Engineer: The target is an eL8/eL30/eS12/Gadd45 domain-containing protein from Lactobacillaceae, with this sequence: MNQKVKQQTLQFLGLARRAGKLATGEATALAKIRQQEVSVVLLAADVAPATKKKFSDKCRFYHVKLDDSFTRAELSAAIGSSRSVIAVTDAGFARKLSQLLQL

The starting design is a 94-residue minibinder: SMLSLLKQILSLLKQMKFEDDDDRKGIKAASNFLGDIIDDVENGGEESEEEIKEDLRHIIVALKAIYKKYKNLDSSIASKAKKAIKLLKEIVSQ

The predicted pose of the binder on its target:
Amino acid sequence: MNQKVKQQTLQFLGLARRAGKLATGEATALAKIRQQEVSVVLLAADVAPATKKKFSDKCRFYHVKLDDSFTRAELSAAIGSSRSVIAVTDAGFARKLSQLLQL
Amino acid sequence: SMLSLLKQILSLLKQMKFEDDDDRKGIKAASNFLGDIIDDVENGGEESEEEIKEDLRHIIVALKAIYKKYKNLDSSIASKAKKAIKLLKEIVSQ
């Protein structure tokens, strides 16, 4: 992913956070996936392999698009709190993020 | 036990052989997901029994779709799906 698209995506995540359209943190995101309330999840690229497998398999089963191209540091800076997992709770924001991330 | 039933169910899912690419991907996704649930249970579980049951109910939904599609097309697939559904229901009803 080129740097310009990366920057646009992180800026858009910040907008989604300010609009109240993100559910963040592992437990909250897992609940949203299980409840079929989200279609896009961002997972930090530097999580442990077992965590990555668990989220990848769950997202695939529930038909949730998963992005893992940003580090924890990048995601945390974009949303203003330390998080490894971000679930997008609004269909419009999810659609735009899917386009930016080519999901 | 729950673990023993989950392993039997996983074995049934892995035995289903599909020519349809979407069905093959779907059963593989369910199998990988169930494998992760089994691993969680074996390793002292981060998820509660009720969270696990909720996921298992969604696996039931997926297998019911498979059963409906194949009940008149492939008796081997249909039989395995029906048996997996029965075992899953035993877990979630407890």

How does it sit?

Analyst: Every structure and effect here is predicted, and none is measured. The binder's second and third helices lie against a largely helical patch. Its Ala30, Phe33, His58, Ile59 and Ala62 surround the target's Phe61, while its acidic residues pair with the target's Arg34, Lys53, Lys54 and Lys58. Each step is compared with the reference, the best design so far.

Engineer: The binder's Ala30 rests on the target's Phe61. Would aspartate in its place leave binding unaffected?

Analyst: No, predicted binding drops, and no reliable pose emerges. A charge is probably costly to bury against that ring.

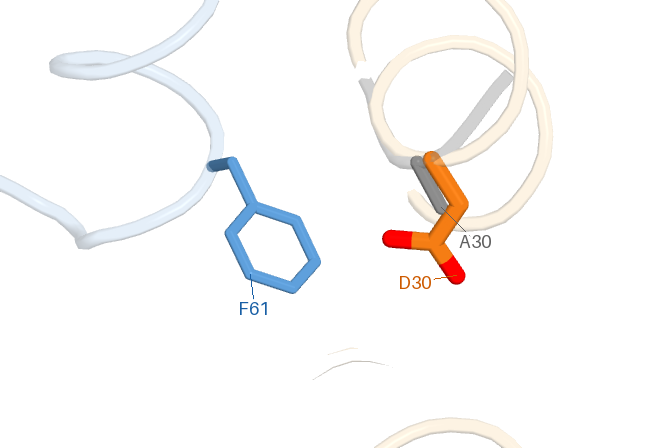
Aspartate replacing Ala30 beside the target's Phe61, with the old side chain gray, the new one orange and the target blue. These views use one predicted model apiece and draw its polar contacts as dashes; the text follows the consensus of the predictions, so the two can differ.

Engineer: Take asparagine in place of Ala30 and valine in place of Glu47, a loop residue salt-bridged to the target's Arg34 and Lys58. Is binding tightened or loosened?

Analyst: Greatly loosened, by the look of the prediction, with no dependable placement. Either the polar group beside the ring or the lost charge could be responsible.

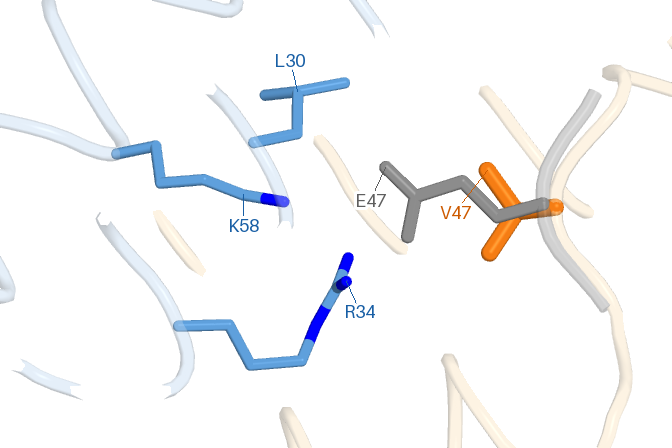
Valine replacing Glu47, overlaid near the target's Leu30, Arg34 and Lys58.

Engineer: Rate glycine in place of both Ala29, which touches the target's Arg60, and Ile59, which touches its Phe61.

Analyst: Very harmful to predicted binding, and the pose becomes uncertain. Glycine removes packing surface and tends to destabilize helices, which could matter at either position.

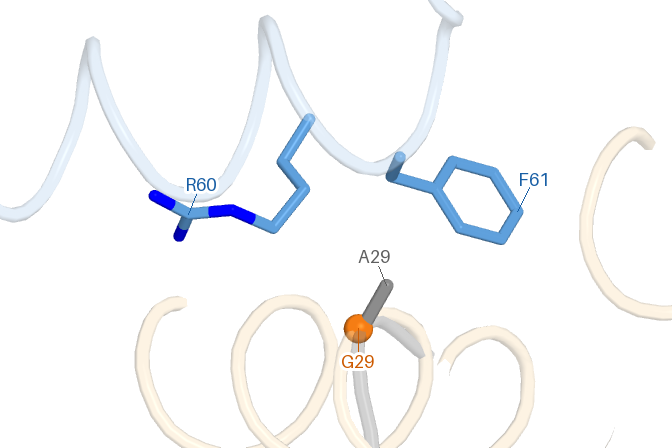
Glycine replacing Ala29, overlaid near the target's Arg60 and Phe61.

Engineer: Next come glutamine in place of Asn32, threonine in place of Phe33 and leucine in place of Ile59. Asn32 touches the target's Asp57, and Phe33 its Lys58, Phe61 and Tyr62. The consequence for binding?

Analyst: None to speak of is predicted, but the binder docks differently. Its Gln32 and Thr33 meet the target's Gln11, and its Leu59 meets Leu15, so this says little about the original site. The starting design remains the reference.

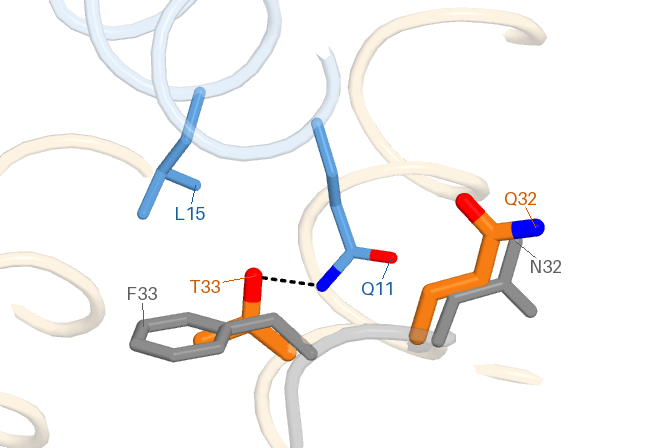
Threonine replacing Phe33 and glutamine replacing Asn32, with the target's Gln11 and Leu15.

Engineer: Try phenylalanine in place of Ala29, glutamate in place of Phe33 and aspartate in place of Glu51, which lies against the target's Arg34 and hydrogen-bonds to it through the backbone. Is binding unaffected?

Analyst: No, it is expected to drop sharply, without a credible pose. Putting an acid among the target's aromatic rings is a plausible cause, though no replacement is isolated.

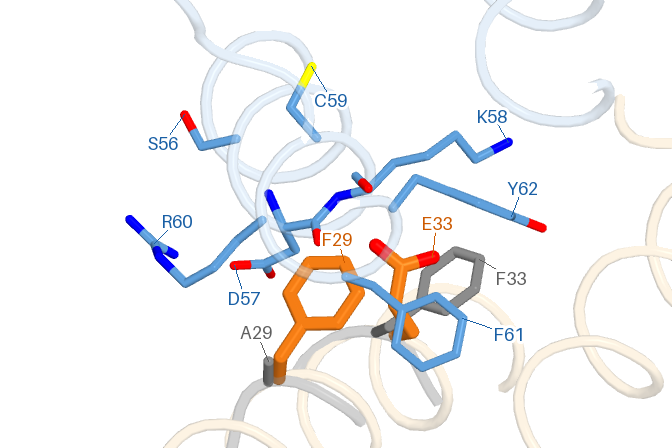
Phenylalanine replacing Ala29 and glutamate replacing Phe33, overlaid along the target's Ser56 to Tyr62.

Engineer: With valine in place of Ala30, beside the target's Phe61, and isoleucine in place of Leu87, which has no steady target contact, is binding tighter or looser?

Analyst: Much looser in the prediction, and no convincing complex forms. Both are beta-branched residues, which helices accommodate less readily, but the contacts offer no explanation.

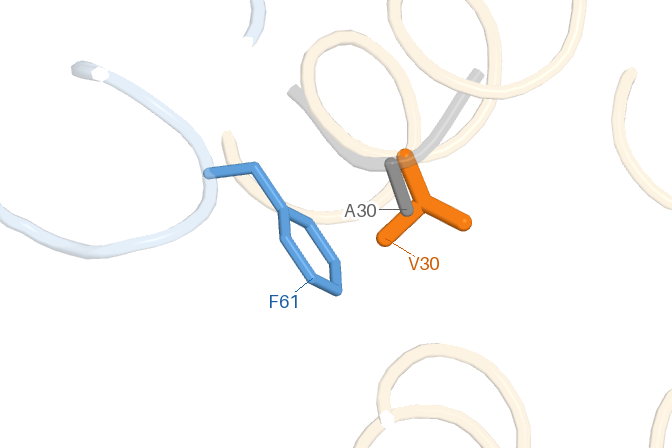
Valine replacing Ala30 beside the target's Phe61.

Engineer: Rate valine in place of Ala30 together with asparagine in place of His58. The histidine touches the target's Phe61 and Tyr62 and hydrogen-bonds to its Gln36 and Tyr62.

Analyst: Beneficial to predicted binding, and the pair becomes the reference. The binder's Val30 sits on Phe61, while its Asn58 keeps both ring contacts and the Tyr62 bond, losing the one to Gln36. The smaller amide may fit more easily, although it isn't tested alone. Valine can evidently be accommodated.

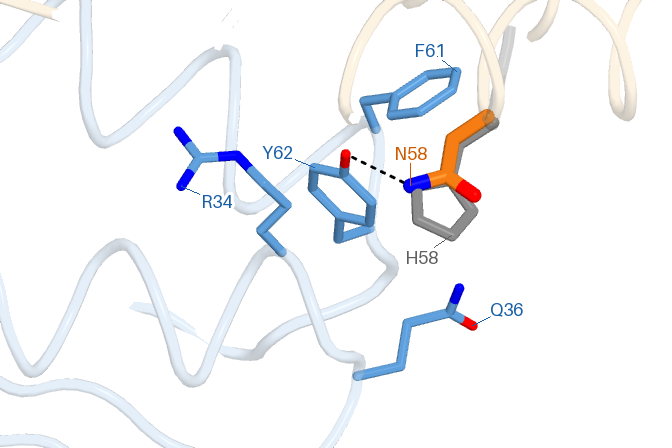
Asparagine replacing His58 among the target's Arg34, Gln36, Phe61 and Tyr62.

Engineer: Now put isoleucine in place of Ser31, which lacks a steady contact, glutamate in place of Asn32, against the target's Asp57, and leucine in place of Ile59, against its Phe61. One word?

Analyst: Decline, predicted to be steep, with the pose unresolved. Repulsion between the new glutamate and the target's Asp57 is one candidate.

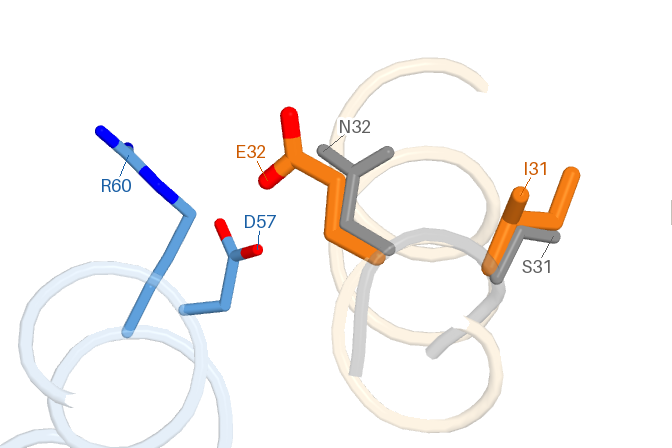
Glutamate replacing Asn32 and isoleucine replacing Ser31, overlaid near the target's Asp57 and Arg60.

Engineer: The binder's Asp36 forms a salt bridge with the target's Lys53 but also presses against the like-charged Asp57. Would leucine in its place leave binding unchanged?

Analyst: No, computed binding falls. Leucine touches the target's Lys54 and Lys58 instead. The salt bridge seems to be worth more than relief from the repulsion.

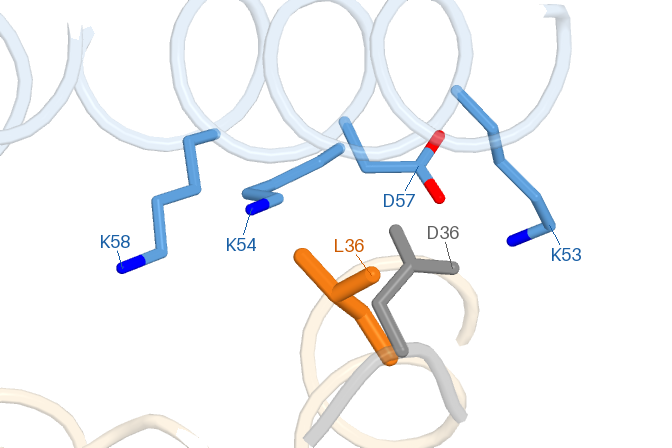
Leucine replacing Asp36 near the target's Lys53, Lys54, Asp57 and Lys58.

Engineer: And with tyrosine in place of that same Asp36, tightened or loosened?

Analyst: Loosened, going by the model. The binder adopts another pose, with the tyrosine against the target's Gln7, Gln8 and Gln11. Like leucine, it cannot supply the charge that pairs with the target's Lys53.

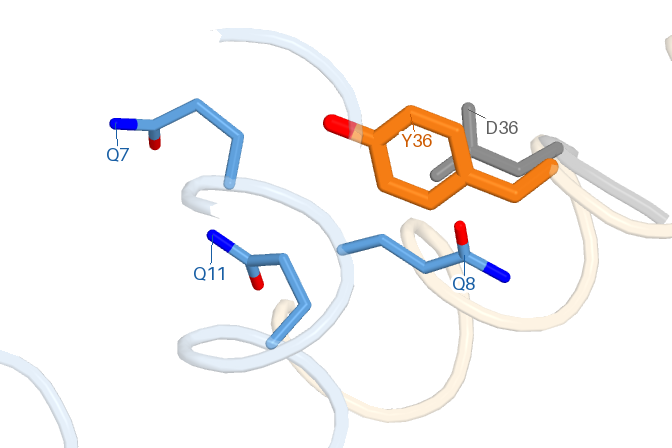
Tyrosine replacing Asp36, with the target's Gln7, Gln8 and Gln11.

Engineer: In the binder's loop, Glu46 pairs with the target's Lys54 while lying near its Glu26, and Glu47 pairs with Arg34 and Lys58. Rate asparagine in place of Glu46 with alanine in place of Glu47.

Analyst: Very harmful, the prediction says, leaving no trustworthy pose. Neutralizing the loop presumably removes its attraction to this basic patch.

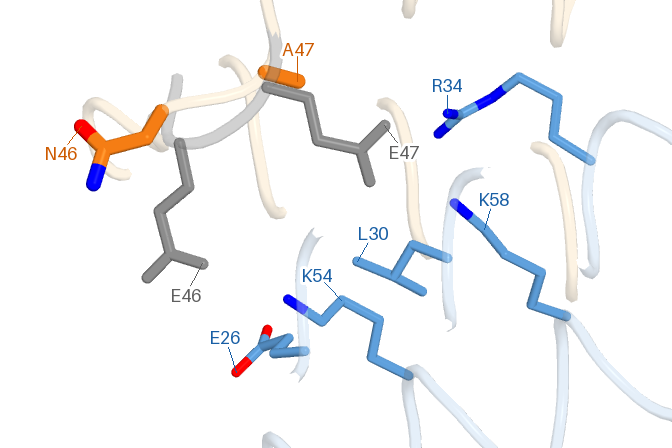
Alanine replacing Glu47 and asparagine replacing Glu46, overlaid near the target's Glu26, Arg34, Lys54 and Lys58.

Engineer: What follows from glycine alone in place of Ala29, which touches the target's Arg60?

Analyst: Nothing much is predicted, so the reference stands. That contact disappears, and the binder's Glu51 gains a salt bridge to the target's Arg34. This casts suspicion on glycine at 59 in the earlier pair, though the reference has since changed.

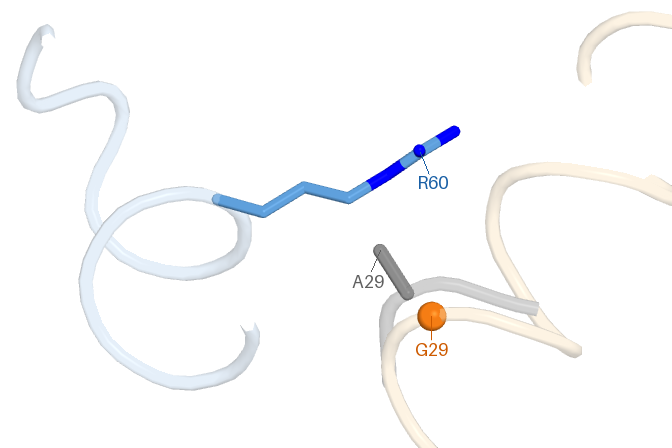
Glycine replacing Ala29 beside the target's Arg60.

Engineer: Would leucine in place of Phe33, which lies against the target's Lys58, Phe61 and Tyr62, leave binding unaffected?

Analyst: No, predicted binding rises greatly, and this becomes the reference. Leucine keeps the Lys58 and Phe61 contacts and lets go of Tyr62. The binder's Glu51 trades its backbone bond to the target's Arg34 for a salt bridge, and its Ala29 leaves Arg60. A smaller hydrophobic side chain may let the helices seat better.

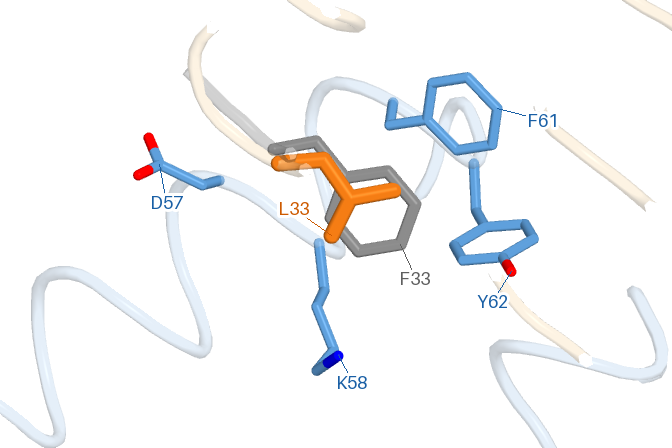
Leucine replacing Phe33 near the target's Asp57, Lys58, Phe61 and Tyr62.

Engineer: With alanine in place of Val30, on the target's Phe61, and isoleucine in place of Leu87, outside the interface, is binding tightened or loosened?

Analyst: Seemingly neither, in the prediction, so the reference keeps Val30. Alanine also reaches the ring, and the binder's Ala29 regains the target's Arg60. Either small side chain appears to serve.

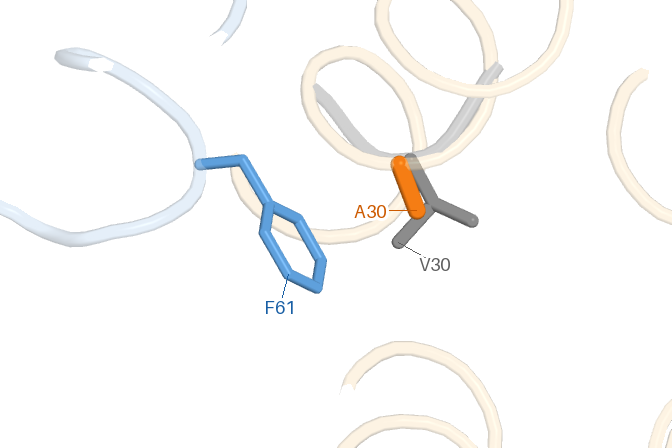
Alanine replacing Val30 beside the target's Phe61.

Engineer: Rate arginine in place of Glu51, which now lies against the target's Arg34 and forms a salt bridge with it.

Analyst: Most likely very harmful, with no settled pose predicted. Reversing the charge probably turns attraction into repulsion.

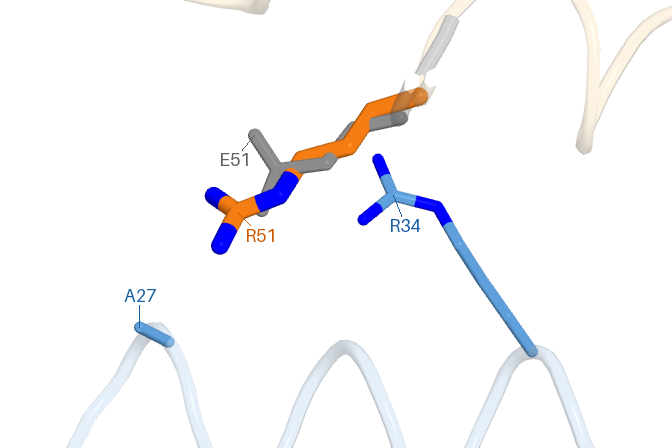
Arginine replacing Glu51 near the target's Ala27 and Arg34.

Engineer: Take glutamate in place of Asp40, aspartate in place of Glu46 and lysine in place of Ser79. Only Glu46 has steady contacts, pairing with the target's Lys54 near its Glu26. One word?

Analyst: Decline, a large one as computed, and the docking is uncertain. The shorter acid at 46 might miss the lysine, but the other replacements could contribute.

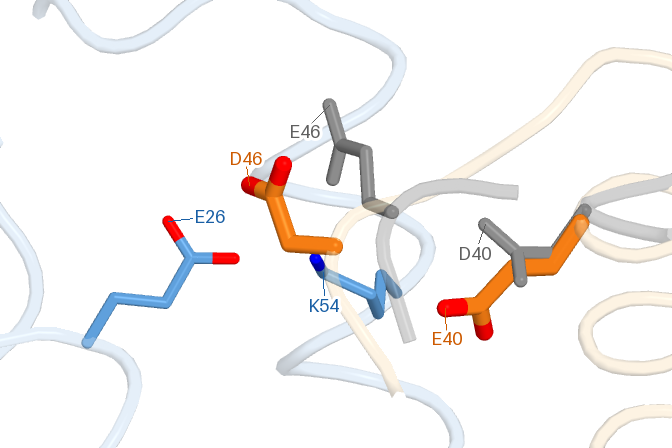
Aspartate replacing Glu46 and glutamate replacing Asp40, overlaid near the target's Glu26 and Lys54.

Engineer: Consider alanine in place of Val30, on the target's Phe61, with glutamate in place of Asp40 and lysine in place of Ala65, neither of which steadily touches the target. Is binding unaffected?

Analyst: No, modelled binding rises, and all three enter the reference. The binder's Ala30 stays on Phe61, its Glu40 only grazes the target's Lys54, and its Lys65 makes no lasting contact. Its Glu47 takes over the Lys54 salt bridge from Glu46, and its Ala29 returns to Arg60. These shifts don't clearly explain the gain or single out a replacement.

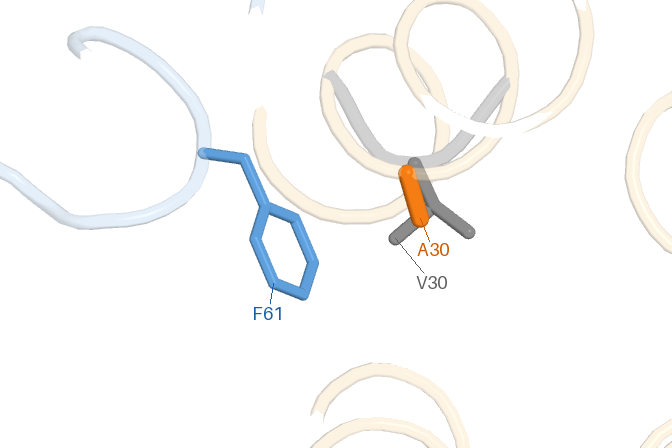
Alanine replacing Val30 next to the target's Phe61.

Engineer: With glutamine in place of that Ala30, against the target's Phe61, tighter or looser?

Analyst: Far looser, by the look of the model, with no reliable pose. A long polar side chain probably suits this spot poorly, consistent with the aspartate and asparagine variants.

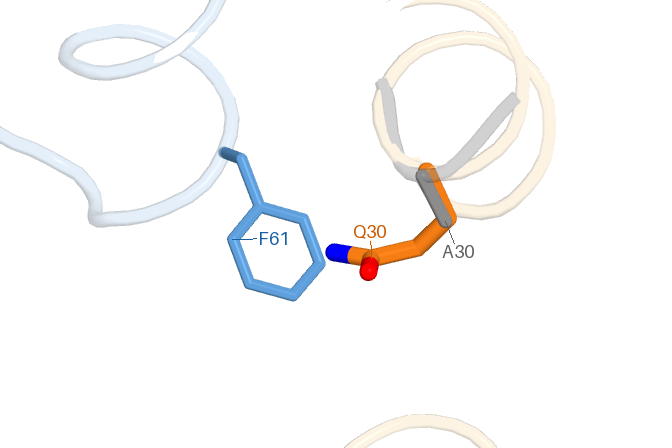
Glutamine replacing Ala30, overlaid beside the target's Phe61.

Engineer: Rate tyrosine in place of Ala29, now touching the target's Arg60 and Phe61, with glutamate in place of Asp55, which pairs with its Arg34 and Lys58 and hydrogen-bonds to Tyr62.

Analyst: Very harmful to predicted binding. The pose shifts, neither new residue holds a contact, and the binder's Glu47 loses the target's Lys54. Extra bulk at 29 or extra length at 55 could upset the fit.

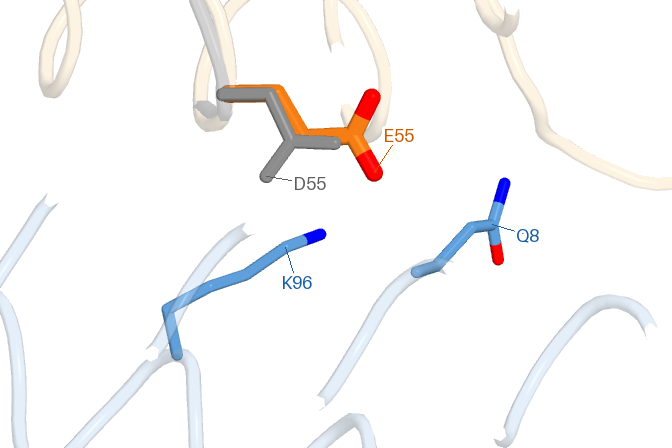
Glutamate replacing Asp55, with the target's Gln8 and Lys96.

Engineer: Which design comes out best overall?

Analyst: The one carrying Leu33, Glu40, Asn58 and Lys65, which has a confidently modelled interface and is predicted to bind far better than the start: SMLSLLKQILSLLKQMKFEDDDDRKGIKAASNLLGDIIDEVENGGEESEEEIKEDLRNIIVALKKIYKKYKNLDSSIASKAKKAIKLLKEIVSQ

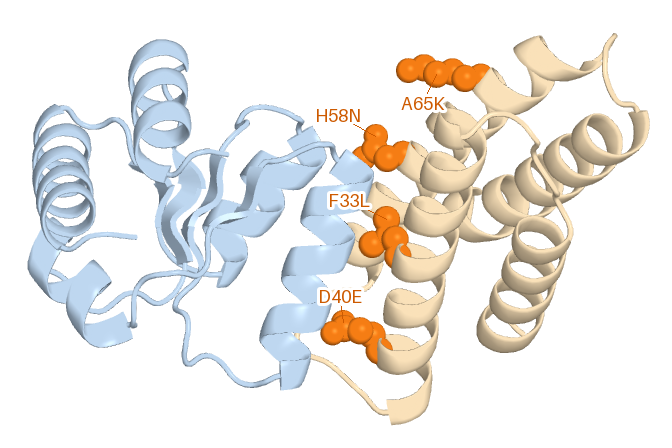
The final complex, with the target pale blue, the binder pale orange and side chains that differ from the start as orange spheres.

Engineer: What does this target want from a binder?

Analyst: The predictions favor compact hydrophobic side chains around the target's Phe61: alanine or valine at binder position 30 and, most clearly, leucine at 33, alongside the retained Ile59 and Ala62. Asparagine at 58 hydrogen-bonds to the target's Tyr62 and the backbone of Arg34, though its benefit is seen only in combination.

They also favor acids facing the target's basic residues: the binder's Asp36 for Lys53, Glu47 for Arg34, Lys54 and Lys58, Glu51 for Arg34, and Asp55 for Arg34 and Lys58.

They argue against polar or charged side chains at 30, losing the acid at 36 and a positive charge at 51. With less certainty, since these come in combinations, avoid neutralizing the loop acids, changing the acid's length at 46 or 55, aromatics at 29, acids at 32 or 33, and glycine at 59.